# Designing a minibinder against a Sen15 domain protein

The target is the tRNA-splicing endonuclease subunit Sen15 domain-containing protein of Tieghemiomyces parasiticus.

Target sequence: METHPLYPDVAACCQTYPANTAALFQVYCDLLLERKWPEVKAVGSARLGRAVVLGRSRDAPETQLIVPINATEDLSAGLLDLIHAEALVHGPAAVCTLAIVGDDLTVLYYRVQAGIGV

Starting binder sequence: MIIFVEVRKGKWYKFYVAPTASSFRFPIILYKKVIEFKRKAKKRGLSDEEVKEEIKELVKELIEEVNK

Folding the sequences together gives this model.
């Protein structure tokens, strides 16, 4: 991971939020290289206590908040509430996407509708 | 609760899911089922396209089960 040419793009986030660094990097690479999104950036979230990905796909103008989740974690309503709150910082039309990553390094994307006012 | 699941690259399916404690765990449960299925399919020699189509049906079945 650290020797990968793209690791510098996430290194600061991994140093600040060392949990889930493998999941963060795998999602970053999947969106940038496999899906070829024109905009992909790793950012830290104090609200979530983890690094997340902000990106924009070729198919839509809105920024997406993509949250890398390790398959060993427990998801809860509380965590989902925090994720929805974080997505709204980036716009009222922002989409909240979970990216589930495990030992297989397969990424599964699961989107939940953000906010009530929509 | 409305969810979207990507069953193949760029293809999202919309589902209505009752908001229960078990429905919040669905993304993790789905991931584990998909990985288990892929492991079995690799041993059977299925193509990537055959695997993707069967995953689509797996997602449908799991959503129906969650909505019971």

Every structure here, and every gain, loss or lack of change, is computed rather than measured.

## 1. M1R/Y31L

Q: The binder's M1, on its first strand, touches target V112. Its Y31, on the first helix, lies against target A71, I100, V101, G102, T106 and L108, hydrogen bonding to the backbone of G102 and T106. What does M1R/Y31L do?

A: It is expected to hurt, so the starting design remains the baseline. No reliable binding arrangement emerges, and either mutation could be responsible.

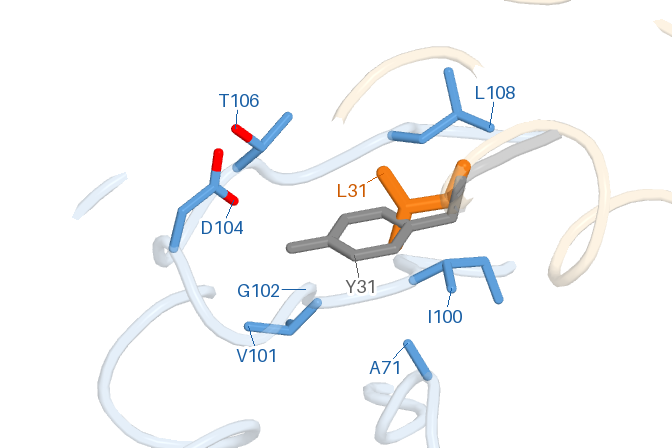
Y31L, with the old side chain gray, the new one orange, and target residues including A71, I100, G102 and T106 blue. These views use one predicted model apiece and draw its polar contacts as dashes; a bond that most other predictions lack is treated as absent in the text.

## 2. I3V/F4E

Q: On the binder's first strand, I3 touches target Y110, while F4 rests against target R111 and pairs with its backbone. How does I3V/F4E fare?

A: It is predicted to be advantageous and becomes the baseline. E4 keeps both contacts and adds a salt bridge to target R111, while V3 only grazes target Y110 and R111. Pairing opposite charges plausibly explains the gain, though the mutations are not tested separately.

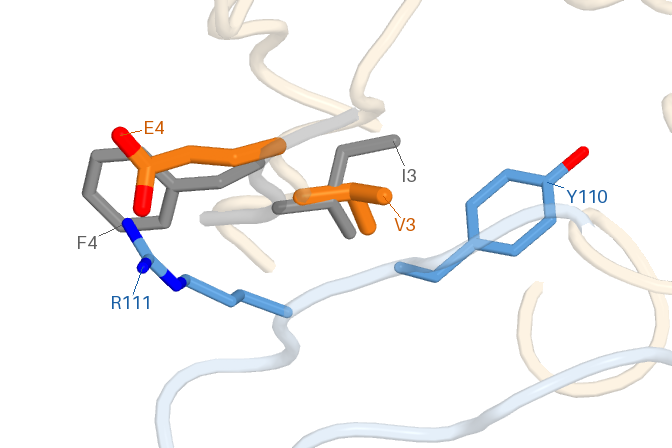
F4E and I3V beside target Y110 and R111.

## 3. V5K/F24T

Q: The binder's strand residue V5 meets target L108 and Y110, and its helix residue F24 meets target L75, S76, A77 and L80. What follows from V5K/F24T?

A: It is predicted to be very damaging and is dropped. The binder cannot be placed with confidence, perhaps because charged or polar side chains suit these largely hydrophobic patches poorly.

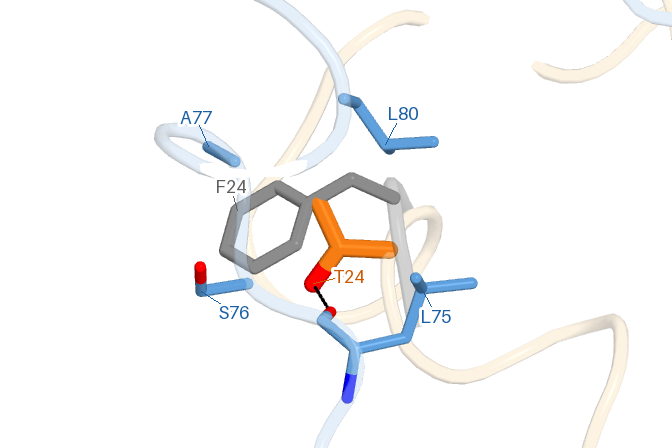
F24T with target L75, S76, A77 and L80.

## 4. I2R/P27L

Q: In the binder, I2 touches target Q113 and pairs with its backbone. P27, in the first helix, contacts target L75, L98 and Y110, its backbone hydrogen bonding to that tyrosine. What about I2R/P27L?

A: This candidate is predicted to strengthen binding greatly and is the new baseline. R2 keeps the contacts with target Q113, L27 keeps those with target Y110, and binder M1 now reaches target L80. Proline lacks the amide hydrogen that helices use, so leucine may steady the helix while fitting the site, although R2 could also contribute.

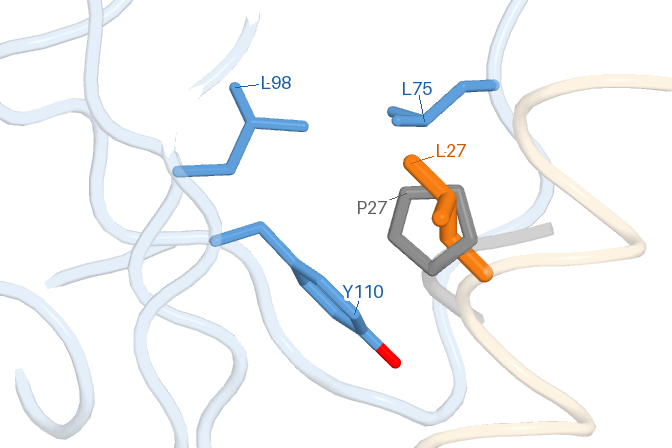
P27L near target L75, L98 and Y110.

## 5. F15V/K38Y

Q: F15, on the binder's second strand, brushes target Y110, and K38, on its first helix, brushes target L108. What is the effect of F15V/K38Y?

A: The pair is predicted to destabilize the complex severely, and the baseline stands. No dependable pose results. Such faint original contacts do not explain the loss, which might arise within the binder's own fold.

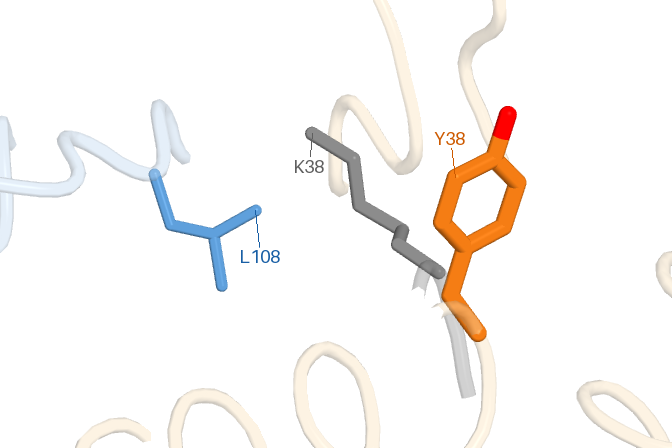
K38Y next to target L108.

## 6. K9R/Y31M

Q: The binder's loop residue K9 skims target E34 and R35. Its Y31 contacts target A71, I100, G102 and L108, with hydrogen bonds to target G102, T106 and Y110. How does K9R/Y31M compare?

A: It is expected to hurt badly and is set aside. R9 bonds to the backbone of target E34 and leans on target R35. M31 meets target L98, I100 and Y110 without the former hydrogen bonds. The whole binder shifts and its L27 loses the bond to target Y110, suggesting a poorer overall fit despite the new contacts.

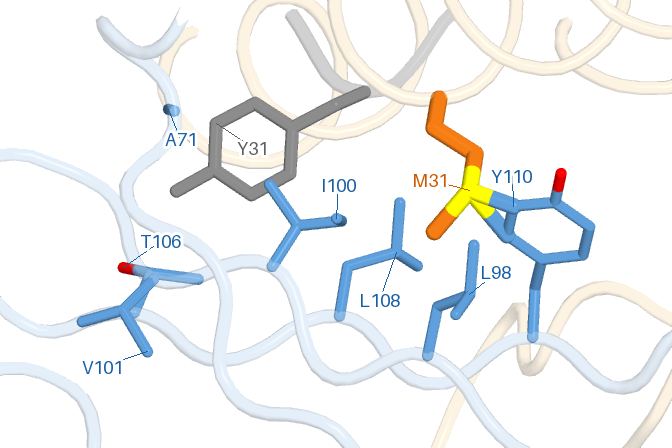
Y31M among target residues including A71, L98, I100 and Y110.

## 7. E6A/L27Y

Q: The binder's strand residue E6 forms a salt bridge with target R35 and pairs with the backbone of target Y109. Its L27 sits against target Y110. What happens with E6A/L27Y?

A: The mutations are predicted to weaken binding sharply, and neither is kept. No convincing pose is found. Alanine cannot make the salt bridge and tyrosine may crowd position 27, but these effects cannot be separated.

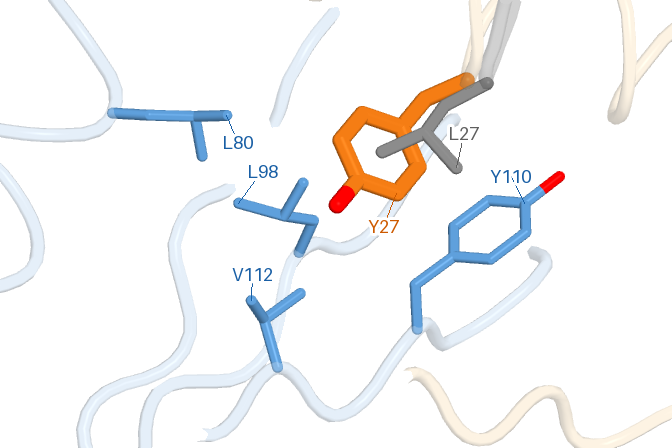
L27Y with target L80, L98, Y110 and V112.

## 8. I28Y/Y31F

Q: The binder's helix residues I28 and Y31 both touch target A71 and I100, and Y31 bonds to the target backbone at G102 and T106. Where does I28Y/Y31F lead?

A: It is predicted to be highly damaging, so the baseline is unchanged. The binder's placement becomes uncertain. Extra bulk at 28, perhaps combined with a ring at 31 that lacks its hydroxyl, could spoil the fit.

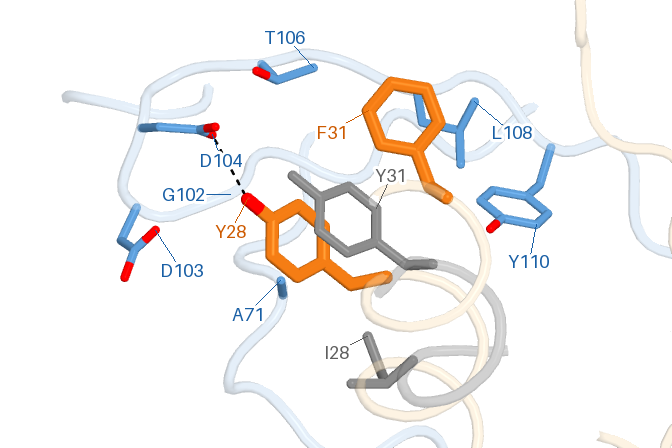
Y31F and I28Y near target residues including A71, G102, T106 and L108.

## 9. E4Q/V5L

Q: Along the binder's first strand, E4 makes a salt bridge with target R111, and V5 touches target L108 and Y110. What comes of E4Q/V5L?

A: It is predicted to weaken binding and is not adopted. Q4 retains the backbone pairing but loses the salt bridge, while L5 keeps valine's partners. The missing charge is a likely cause, though leucine's size may matter too.

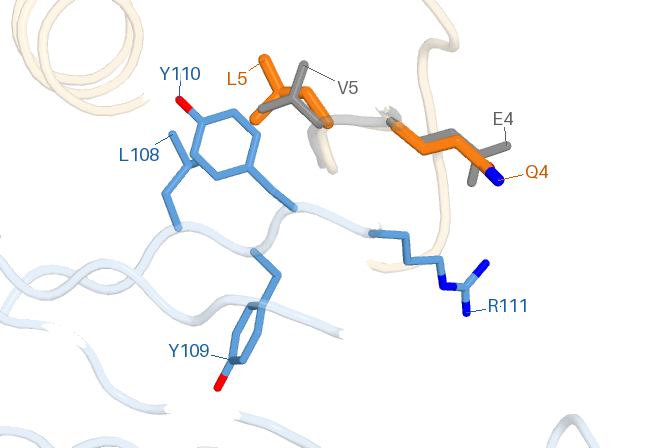
E4Q and V5L alongside target L108, Y109, Y110 and R111.

## 10. E6D/R39K

Q: The binder makes salt bridges from strand residue E6 to target R35 and from helix residue R39 to target D104. How does E6D/R39K turn out?

A: It is predicted to destabilize the complex markedly and is discarded. Both salt bridges survive, and D6 also rests on target Y109. Binder M1 and I35 lose touch with target L80 and L108, respectively, but the contacts do not readily explain so large a drop.

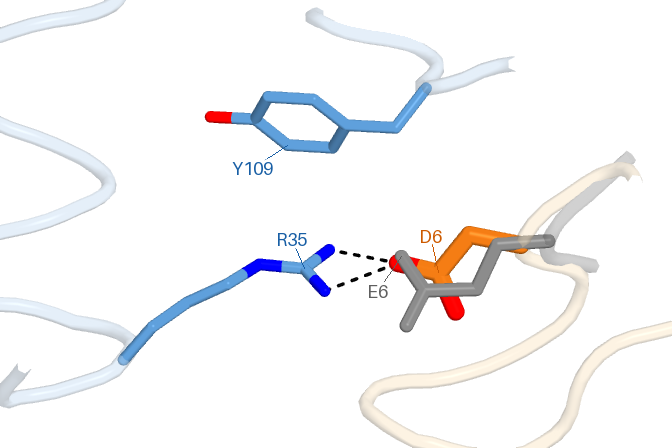
E6D with target R35 and Y109.

## 11. K9N/F24M

Q: The binder's loop residue K9 lightly touches target E34 and R35, and its helix residue F24 rests on target L75. What does K9N/F24M bring?

A: It is expected to hurt considerably, and the baseline holds. N9 has no lasting target contact, M24 reaches target L75, L80 and L98, and binder I35 leaves target L108. The cause is unclear, and wider hydrophobic contact evidently guarantees no gain.

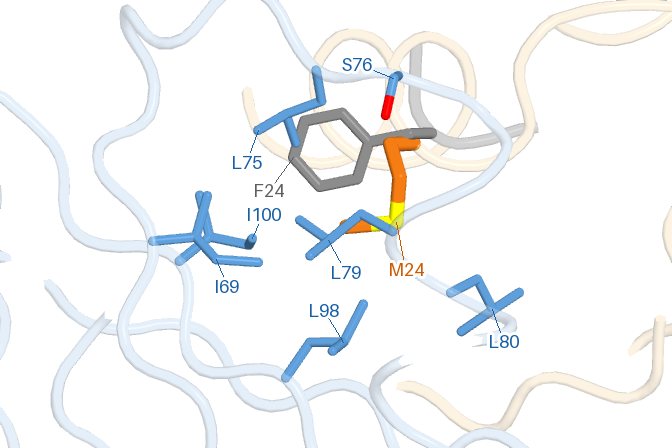
F24M amid target residues including L75, L79, L80 and L98.

## 12. L27I/K38F

Q: On the binder's first helix, L27 touches and hydrogen bonds to target Y110, while K38 just reaches target L108. What is the verdict on L27I/K38F?

A: This pair is predicted to be strongly damaging and is left behind. It yields no trustworthy pose. Isoleucine branches close to the backbone and may fit the helix less well, or an aromatic residue at 38, also present in candidate 5, may be unsuitable.

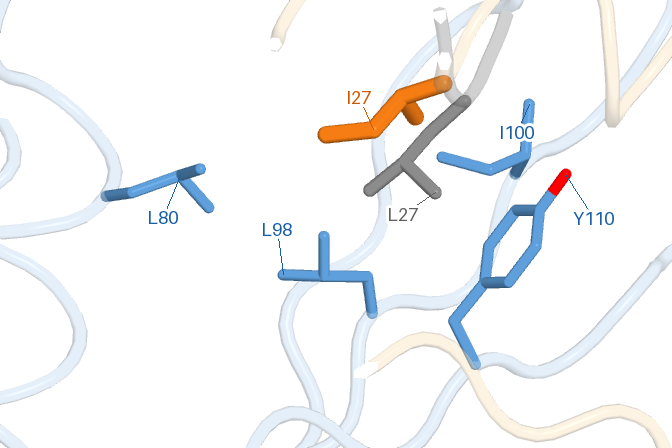
L27I laid onto the baseline's pose, with target L80, L98, I100 and Y110.

## 13. F24L/V34I

Q: In the same binder helix, F24 contacts target L75 and V34 contacts target L108. What results from F24L/V34I?

A: It is predicted to stabilize the complex, and both mutations are carried forward. L24 now meets target L79, while I34 stays against target L108. These aliphatic side chains may match the hydrophobic surface better, though neither can be credited alone.

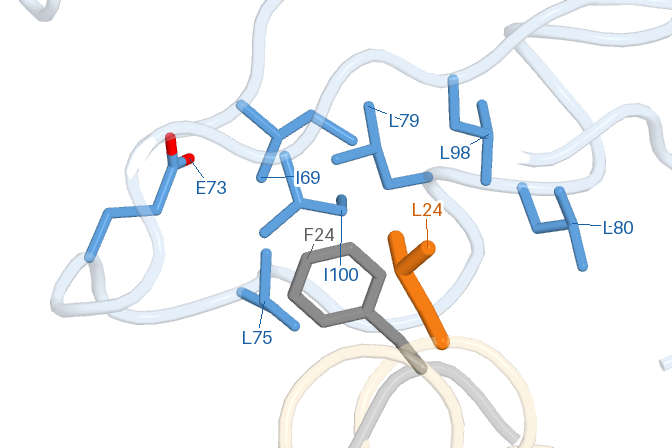
F24L near target residues including L75, L79 and L80.

## 14. I35R/E54L

Q: The binder's I35, on the first helix, touches target T106, while E54, on its second helix, has no regular target partner. How does I35R/E54L perform?

A: It is expected to hurt and is not retained. R35 of the binder forms salt bridges with target D103 and D104 and still touches target T106, so the contacts leave the loss unexplained.

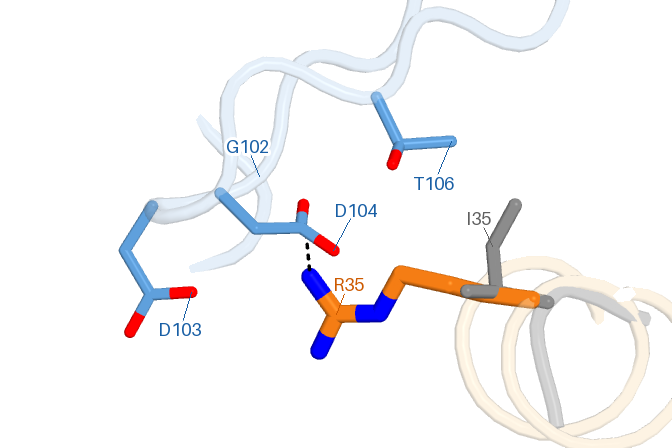
I35R with target G102, D103, D104 and T106.

## 15. R8A/I35R

Q: R8, on the binder's first strand, makes no consistent target contact, and I35 lies against target T106. What does R8A/I35R do?

A: It is predicted to weaken binding, leaving the baseline in place. A8 has no steady partner, and the new arginine again pairs with target D103 and D104. Two losses sharing I35R cast suspicion on it, perhaps because the salt bridges do not repay the cost of shedding water.

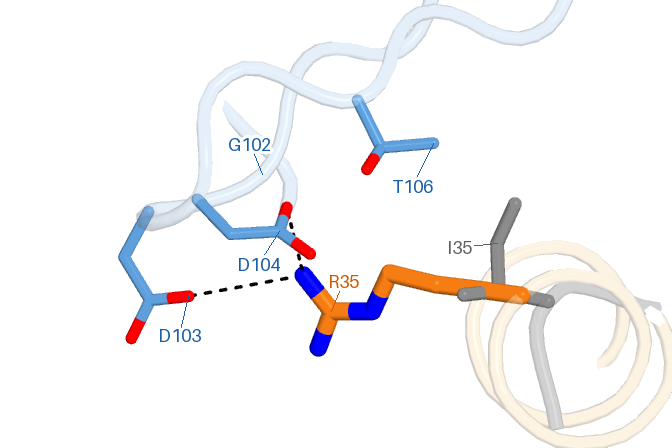
I35R beside the target's G102, D103, D104 and T106.

## 16. E4A/W12R

Q: Binder E4 holds target R111 through backbone pairing and a salt bridge. W12, on the binder's second strand, covers target Y109, Y110 and R111. What about E4A/W12R?

A: The candidate is predicted to destabilize the complex greatly and is rejected. No pose can be assigned reliably. Removing an acid and a broad ring while adding positive charge near target R111 probably works against the strand pairing.

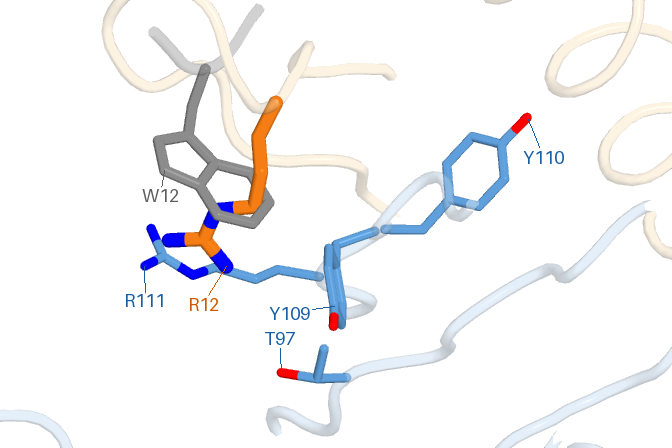
W12R laid onto the baseline's pose, with target T97, Y109, Y110 and R111.

## 17. Y31A/R39K

Q: Binder Y31 contacts target A71, I100, G102 and L108 and hydrogen bonds to target G102, T106 and Y110. Further along the helix, R39 now has no stable target contact. How does Y31A/R39K fare?

A: It is predicted to be tolerated, with no clear gain, so the baseline stays. A31 touches target I100 and Y110 and keeps its backbone bond to the latter. K39 forms a salt bridge with target D104, and binder K32 engages target A71. These additions may offset the lost ring, so tyrosine is not indispensable here.

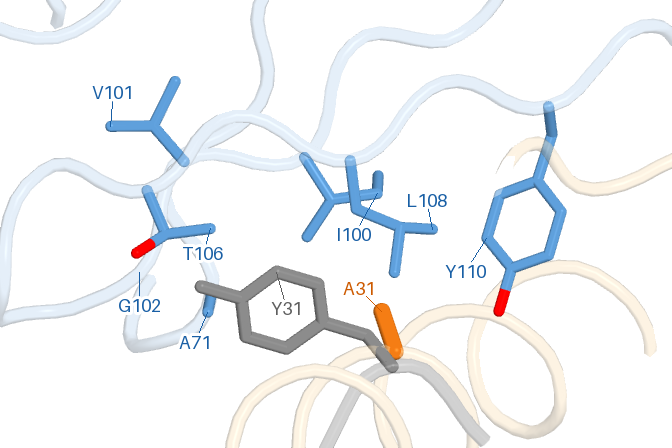
Y31A among target residues including A71, I100, G102 and Y110.

## 18. L30M/K32R

Q: On the binder's first helix, L30 rests on target Y110 and K32 grazes target A71. What follows from L30M/K32R?

A: The effect is predicted to be neutral, and the baseline is kept. M30 makes only slight contact with target Y110, while R32 bonds to the backbone of target A71 and binder R39 regains its salt bridge to target D104. Gains and losses may cancel.

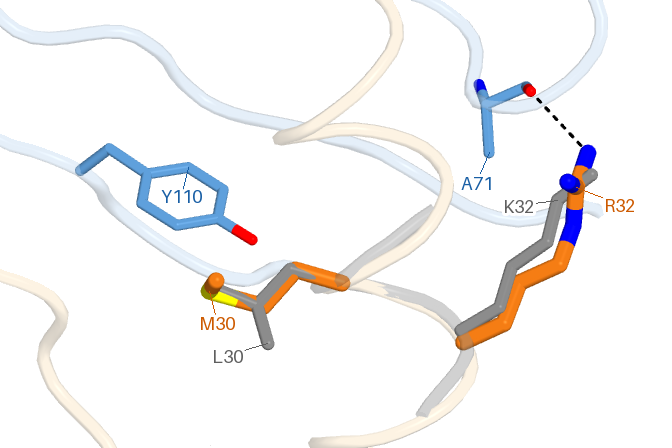
L30M and K32R with target A71 and Y110.

## What the predictions favor

The best design is candidate 13, carrying I2R/I3V/F4E/F24L/P27L/V34I. It is predicted to bind far better than the start, with a confidently modelled interface.

Final binder sequence: MRVEVEVRKGKWYKFYVAPTASSLRFLIILYKKIIEFKRKAKKRGLSDEEVKEEIKELVKELIEEVNK

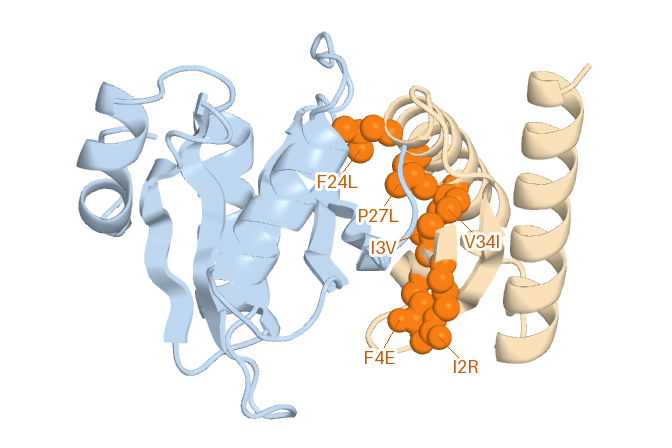
The final complex, with the target pale blue, the binder pale orange, and side chains that differ from the start as orange spheres.

The predictions favor a binder strand whose positions 2, 4 and 6 pair with the backbone of target Q113, R111 and Y109. Glutamates at 4 and 6 complement target R111 and R35. Valines at 3 and 5 and tryptophan at 12 gather around target Y110, while binder M1 covers target L80 and V112.

On the binder's helix, they favor leucines at 24, 27 and 30 and isoleucines at 28, 34 and 35, facing target A71, L79, I100, T106, L108 and Y110. Tyrosine at 31 adds hydrogen bonds to the target backbone, although alanine is tolerated alongside R39K.

They disfavor candidates that replace either glutamate or W12, put polar or charged residues at 5, 24 or 35, or introduce aromatics at 27, 28 or 38. Candidates with methionine at 24, isoleucine at 27, or leucine, methionine or phenylalanine at 31 also fare poorly. Because the mutations come in pairs, each single-position preference remains an inference.